User: The target is a calcium-binding protein from Nostocales: MGWYYYLDDRLHFPFQAKWISRKRPEGRDVEVIEMSPEDDCLHDMFVEVRYQEGTVDDIFSARLSEINPIDVNEETAEAVADWHYWVAQGYEF
The starting nanobody is: QVQLQESGGGLVQPGSSLRLSCAASLFLFEYYAMHWVRQAPGKGPEWVSIISDDGSTTNYATSVKGRFSISRDNPSKTLYLQMNSLRPEDSAVYYCARDQNYYRPSPYDLGKLYRGQGTQVTVSS

Predicted complex (target, then binder):
Amino acid sequence: MGWYYYLDDRLHFPFQAKWISRKRPEGRDVEVIEMSPEDDCLHDMFVEVRYQEGTVDDIFSARLSEINPIDVNEETAEAVADWHYWVAQGYEF
Amino acid sequence: QVQLQESGGGLVQPGSSLRLSCAASLFLFEYYAMHWVRQAPGKGPEWVSIISDDGSTTNYATSVKGRFSISRDNPSKTLYLQMNSLRPEDSAVYYCARDQNYYRPSPYDLGKLYRGQGTQVTVSS
């Protein structure tokens, strides 16, 4: 069973998260809506996130390795942590 | 959504300089690569320049390379085009445009870019 299928099955969307971009290490509050299309996840795992601040309301793909869940259920927390661990080992997807 | 508002165009003589500005709102500006595109009357749109999301990488159409300089200021959500040594063939409506996102750049598919209303640049003797 591949990583995309595992994550799509285990993540309970939507959920709140901090998105930590390489340009903004303090992070941004986002809502994680769904997995990005499988065809976009051939070399990394992406999720669709919604960012809302002031007049900004934007939906974009973000790397799952940059997503830190906030107050999520155990299954979601474990699935994200599993992906983070896989990436931290330096494995290629 | 996306809102882009260009300004700074005008009527100038050949050899003059102009600086175009583009105010961005409603989207996370610093996450996207940005473009300048121009369109002269009776012609299709012409890609001019691209700048990466953090401003670290730029590229230009051959016709403007060495004369035009793209830049951005992410805190103020503003994109710029410095145009030097202007020529009559640079006359066009100039549009700033947002790429889809930097993970999937499409610099040659002008129909997929979100663009503003444009600002007119006219270079005439």
Where do they meet?

Reply: Mostly along the target's strands. Numbering each chain sequentially, CDR1 covers target Trp19, Tyr51 and Phe60 and runs beside Asp57 and Asp58. CDR2 reaches target Lys23, and CDR3 meets target Phe46 and Arg63. All structures and outcomes here are computed predictions, with no binding measurements behind them.

User: What do the binder substitutions Glu30→Gln, Tyr31→Trp and Tyr103→Trp do?

Reply: Predicted affinity decreases sharply. Originally, Glu30 pairs with target Arg28, Tyr31 rests on target Trp19 and Phe60, and Tyr103 on target Phe46 and Arg63. The variant cannot be placed reliably, so lost charge and added bulk are only possible causes.

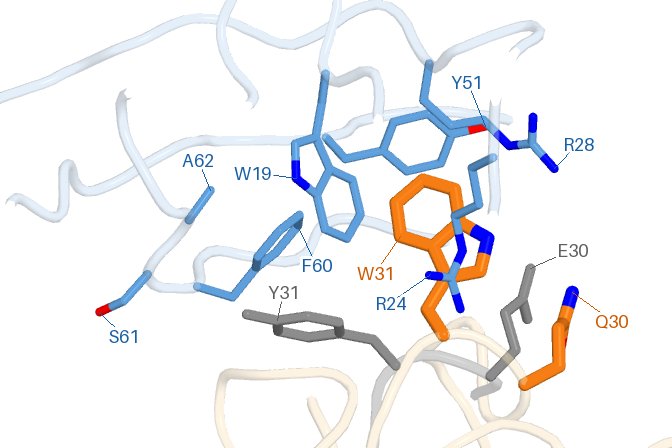
Tyr31→Trp and Glu30→Gln, with old side chains gray, new ones orange, and target residues including Trp19, Arg28 and Phe60 blue. Dashes in these pictures mark polar contacts in a single prediction; the discussion ignores those that don't recur across predictions.

User: And Tyr31→Phe, Arg98→Gln and Arg104→Gly?

Reply: They are expected to hurt. Glycine cannot reproduce Arg104's salt bridge to target Asp40 or hydrogen bond to target Ser61, but with three changes and an uncertain pose, the cause stays open.

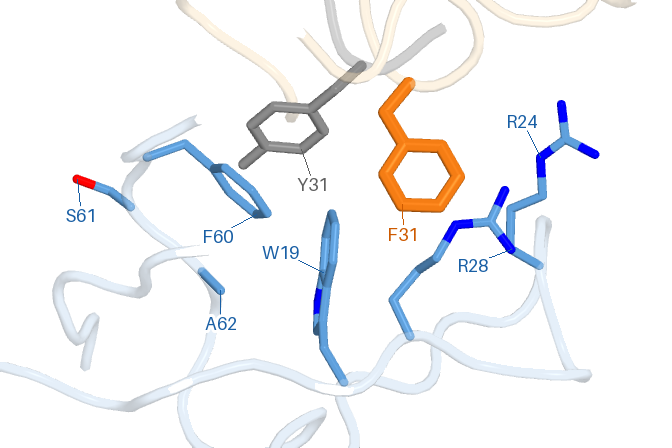
Tyr31→Phe near target Trp19, Phe60 and Ser61.

User: What about Tyr102→Gln?

Reply: It is predicted to be tolerated, without gain, so the start remains the parent sequence. Tyrosine's hydrogen bond to target Arg63 disappears and glutamine finds no lasting partner, suggesting that bond contributes little.

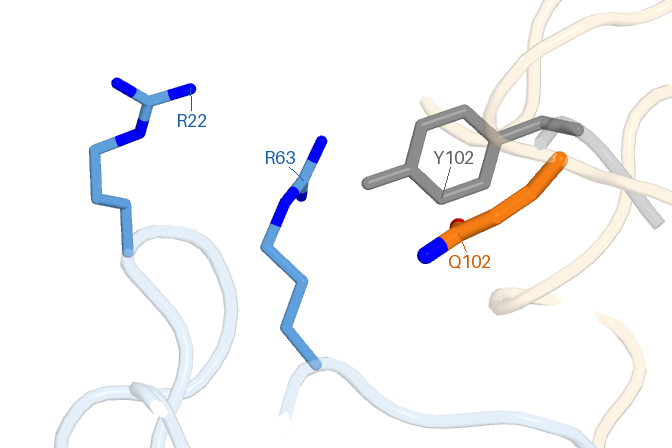
Tyr102→Gln near target Arg22 and Arg63.

User: What does Tyr31→Ile do?

Reply: Predicted affinity increases, and this becomes the parent sequence. Isoleucine gives up a hydrogen bond to the target's Ser61 backbone, keeps Trp19 and Phe60, and adds Arg24. Binder Tyr102 now lies against target Trp19, Phe60 and Ala62, while binder Leu28 leaves those two rings. A compact, branched side chain may let the loops fit this hydrophobic patch better.

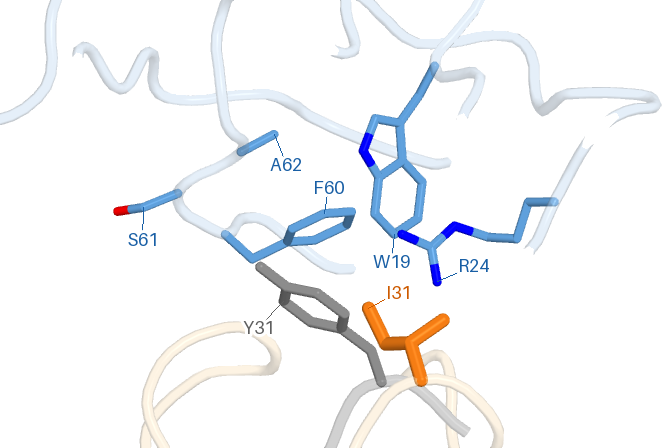
Tyr31→Ile near target Trp19, Arg24 and Phe60.

User: And Phe27→Tyr?

Reply: Predicted binding is far weaker. Phenylalanine rests against target Asp58, whereas the variant has no dependable pose. There may be no suitable room for the added hydroxyl.

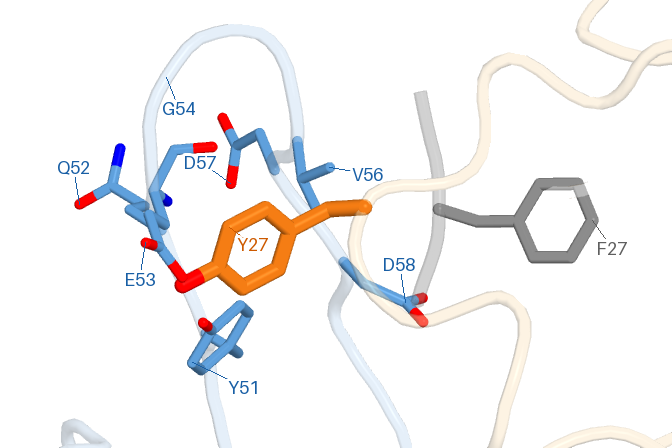
Phe27→Tyr, overlaid on the earlier pose, near target Tyr51, Val56 and Asp58.

User: How about Leu26→Gly, Glu30→Asp and Ile31→Tyr?

Reply: This step is far inferior by the score. Position 26 loses its backbone hydrogen bond with target Asp57, though Asp30 still pairs with target Arg28. Binder Tyr102 loses target Trp19, Ala62 and Glu66, perhaps displaced by the returning Tyr31.

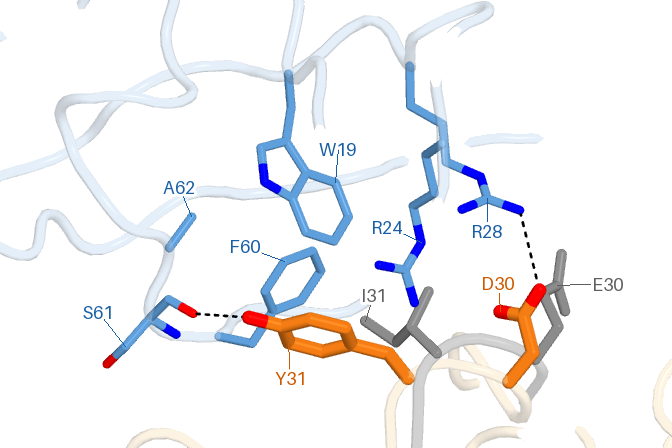
Ile31→Tyr and Glu30→Asp near target Trp19, Arg28 and Phe60.

User: What about Leu26→Gly, Tyr102→Ile and Lys112→Leu?

Reply: Together they are predicted to be advantageous, and all three enter the parent sequence. Ile102 keeps target Trp19 and Phe60 but drops tyrosine's hydrogen bonds. Binder Tyr103 takes over target Ala62 and the Arg63 backbone, and binder Arg98 gains a salt bridge to target Asp58. Gly26 only grazes the target, and position 112 has no stable contact before or after. Ile102 may make room for its neighbour, but its contribution is not isolated.

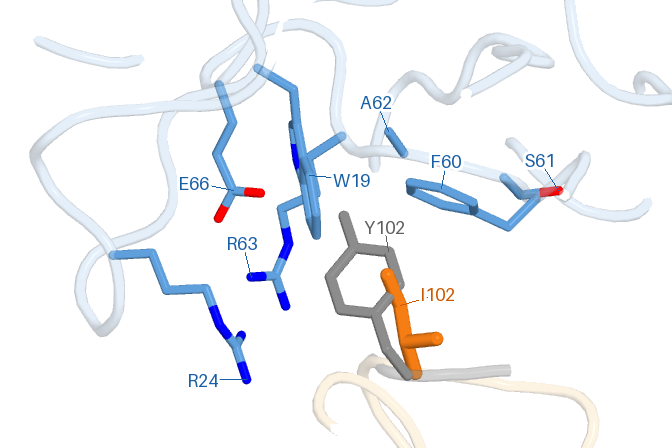
Tyr102→Ile near target Trp19, Phe60 and Arg63.

User: And Glu30→Asp alone?

Reply: Predicted affinity is essentially unchanged, and Glu30 stays. The shorter acid keeps the salt bridge to target Arg28 and adds a backbone hydrogen bond to target Arg24, so either length seems adequate.

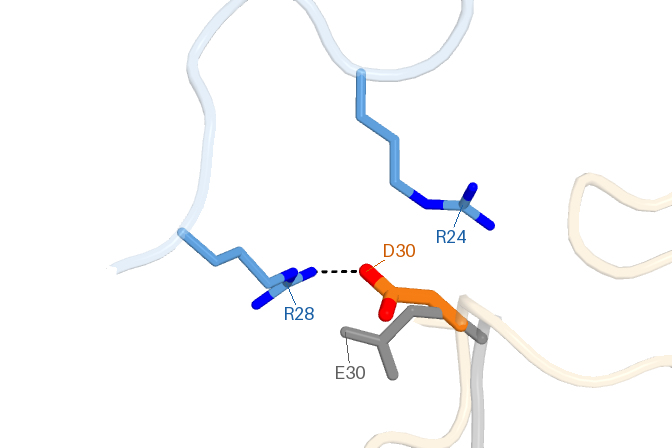
Glu30→Asp near target Arg24 and Arg28.

User: And Ile31→Tyr alone?

Reply: Predicted affinity decreases steeply. Tyrosine retains target Trp19 and Arg24 but trades Phe60 for packing and a hydrogen bond with Arg28, which binder Leu28 stops touching. The polar bond apparently cannot replace isoleucine's hydrophobic fit.

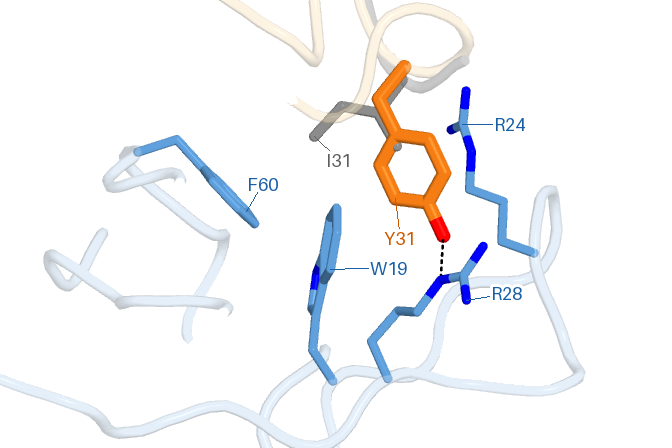
Ile31→Tyr near target Trp19, Arg28 and Phe60.

User: What follows from Phe27→Val, Leu28→Phe and Arg98→Thr?

Reply: Predicted binding is weaker. Val27 only brushes target Asp58, and Thr98 loses the salt bridge to it. Phe28 spreads onto target Trp19 and Phe60 as binder Ile102 leaves them, suggesting competition for one surface. Binder Glu30 also separates from target Arg28.

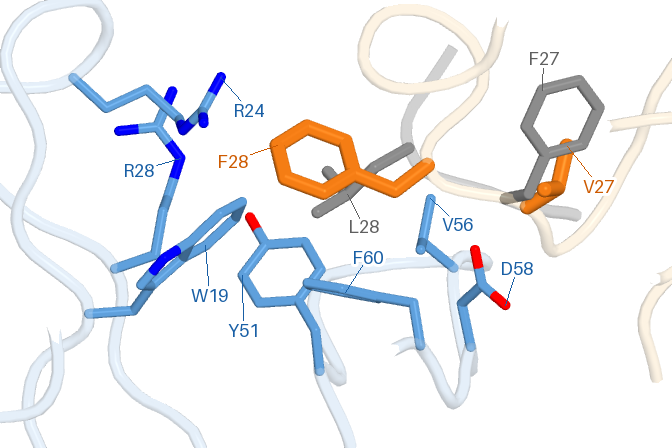
Leu28→Phe and Phe27→Val near target Trp19, Asp58 and Phe60.

User: What about Tyr103→Leu?

Reply: It is predicted to be very damaging. Tyrosine spans target Phe46, Ala62, Arg63 and Glu66, hydrogen bonding to Glu66 and the Arg63 backbone. Leucine reaches only target Phe46 and Ser61. Both ring and hydroxyl probably matter, and a regained salt bridge from binder Arg104 to target Asp40 does not compensate.

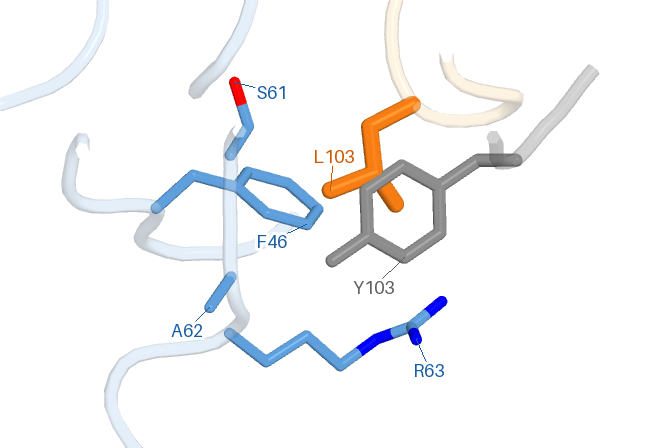
Tyr103→Leu, with the old binder overlaid on the new pose, near target Phe46 and Arg63.

User: And Phe27→Arg?

Reply: It is expected to hurt badly. A flexible cation replaces the ring lying against target Asp58, and no reliable pose emerges. Despite the nearby acid, this position seems to prefer a nonpolar ring.

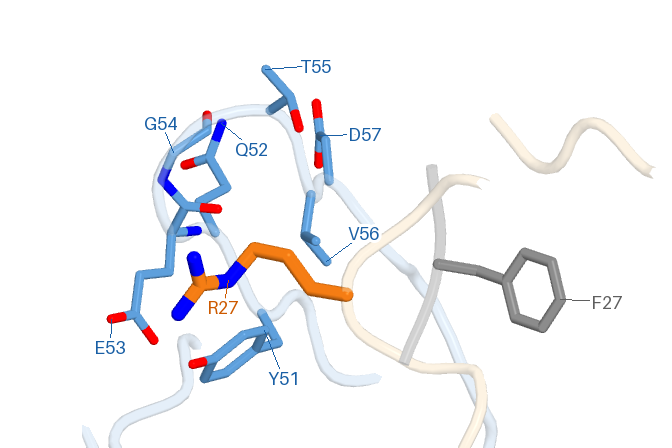
Phe27→Arg, overlaid on the earlier pose, near target Tyr51, Glu53 and Asp57.

User: What does Gly26→Leu do?

Reply: Predicted binding is stronger, so leucine rejoins the parent sequence. Where glycine skims the surface, leucine settles against target Thr55 and restores the backbone-to-backbone hydrogen bond with target Asp57. Its lower flexibility may also steady the loop.

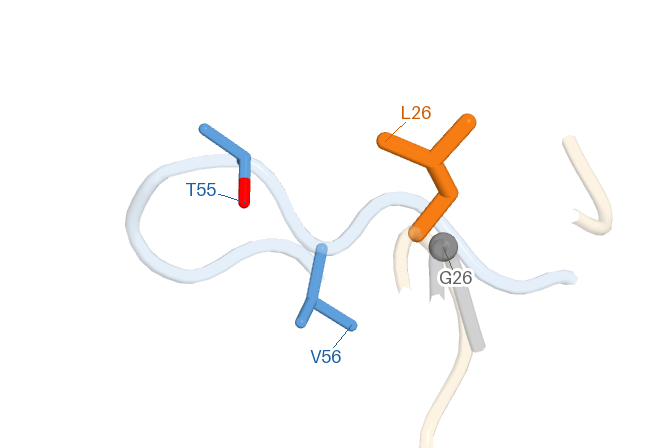
Gly26→Leu near target Thr55 and Val56.

User: How about Asp53→Trp, Arg98→Lys and Tyr103→Gln?

Reply: This step is inferior by the score. Trp53 replaces salt bridges to target Lys23 and Arg24 with packing. Lys98, though still positive, loses target Asp58. Gln103 keeps target Phe46 and hydrogen bonds to Arg63 and the Ser61 backbone, but loses Ala62 and Glu66. Any of these could contribute.

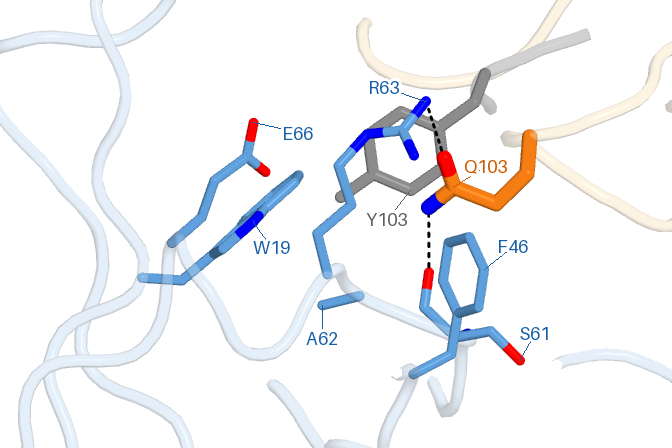
Tyr103→Gln near target Phe46, Arg63 and Glu66.

User: And Tyr32→Met?

Reply: Predicted affinity decreases greatly. Tyrosine both touches and hydrogen bonds to target Asp58, while methionine turns to target Phe60. The backbone bonds from binder Leu26 and Leu28 to target Asp57 and Asp58 also vanish, suggesting Tyr32 holds CDR1 against this strand.

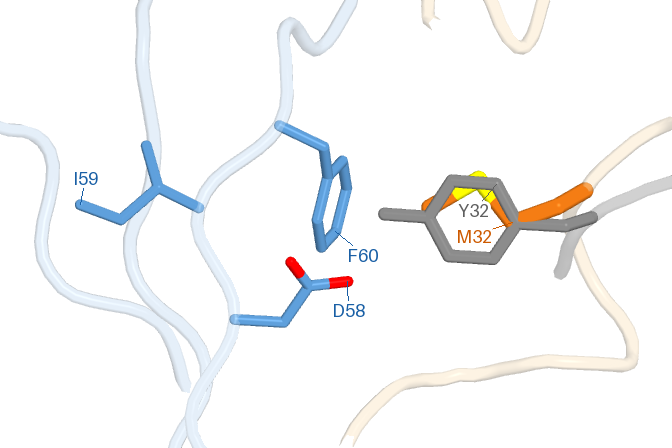
Tyr32→Met near target Asp58, Ile59 and Phe60.

User: What about Leu26→Gly, Glu30→Asp and Ile31→Glu?

Reply: Predicted binding is much weaker. Glu31 forms salt bridges with target Lys23, Arg24 and Arg28 but leaves Phe60. Gly26 loses target Thr55, Asp30 keeps target Arg28, and binder Asp53 loses target Arg24. The new ion pairs may not repay the cost of stripping water from an acid beside aromatic rings.

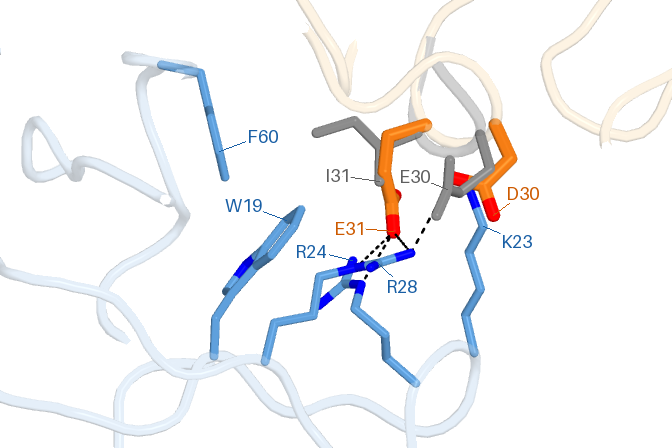
Ile31→Glu and Glu30→Asp near target Trp19, Lys23, Arg24 and Arg28.

User: And Leu26→Gly, Ile31→Tyr and Pro105→Ser?

Reply: The combination is predicted to be highly damaging. Gly26 loosens from target Thr55 and Asp57, and position 105 has no regular partner either way. Tyr31 keeps isoleucine's contacts, but binder Ile102 loses target Trp19. The result agrees with the single substitutions at 26 and 31, leaving serine's effect unknown.

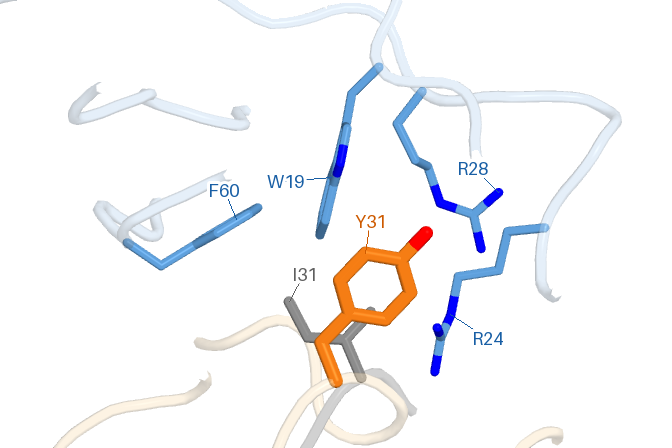
Ile31→Tyr near target Trp19, Arg24 and Phe60.

User: Which design ranks highest?

Reply: The parent sequence after Gly26→Leu: QVQLQESGGGLVQPGSSLRLSCAASLFLFEIYAMHWVRQAPGKGPEWVSIISDDGSTTNYATSVKGRFSISRDNPSKTLYLQMNSLRPEDSAVYYCARDQNIYRPSPYDLGLLYRGQGTQVTVSS
It differs from the start by Tyr31→Ile, Tyr102→Ile and Lys112→Leu, with far stronger predicted binding and a confidently modelled interface.

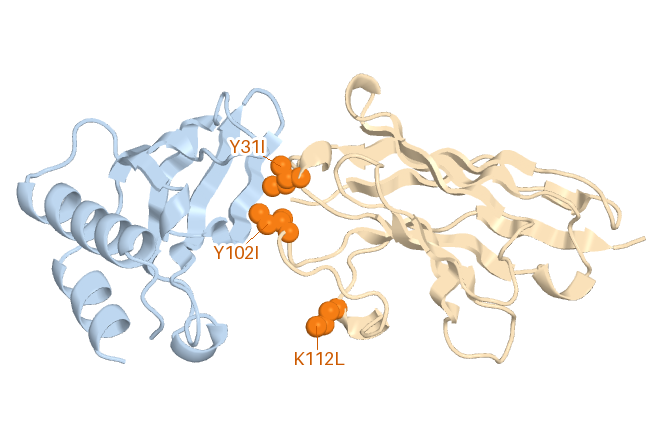
The whole complex, target pale blue and binder pale orange, with side chains that differ from the start as orange spheres.

User: What does this target want from a binder?

Reply: The predictions favor compact hydrophobic side chains on target Trp19 and Phe60: isoleucine at binder position 31 and, less certainly, 102. Along target Thr55 to Asp58, they favor binder Leu26, Phe27, Leu28 and Tyr32, which combine packing with hydrogen bonds. Binder Tyr103 supplies a ring and hydroxyl for target Phe46, Arg63 and Glu66.

Around these, the favored design matches charges: either acid at binder 30 for target Arg28, binder Asp53 for target Lys23 and Arg24, and binder Arg98 for target Asp58, although no step removes one of these charges alone.

In the binder, the predictions argue against glycine at 26, tyrosine or arginine at 27, tyrosine and probably glutamate at 31, methionine at 32, and leucine at 103.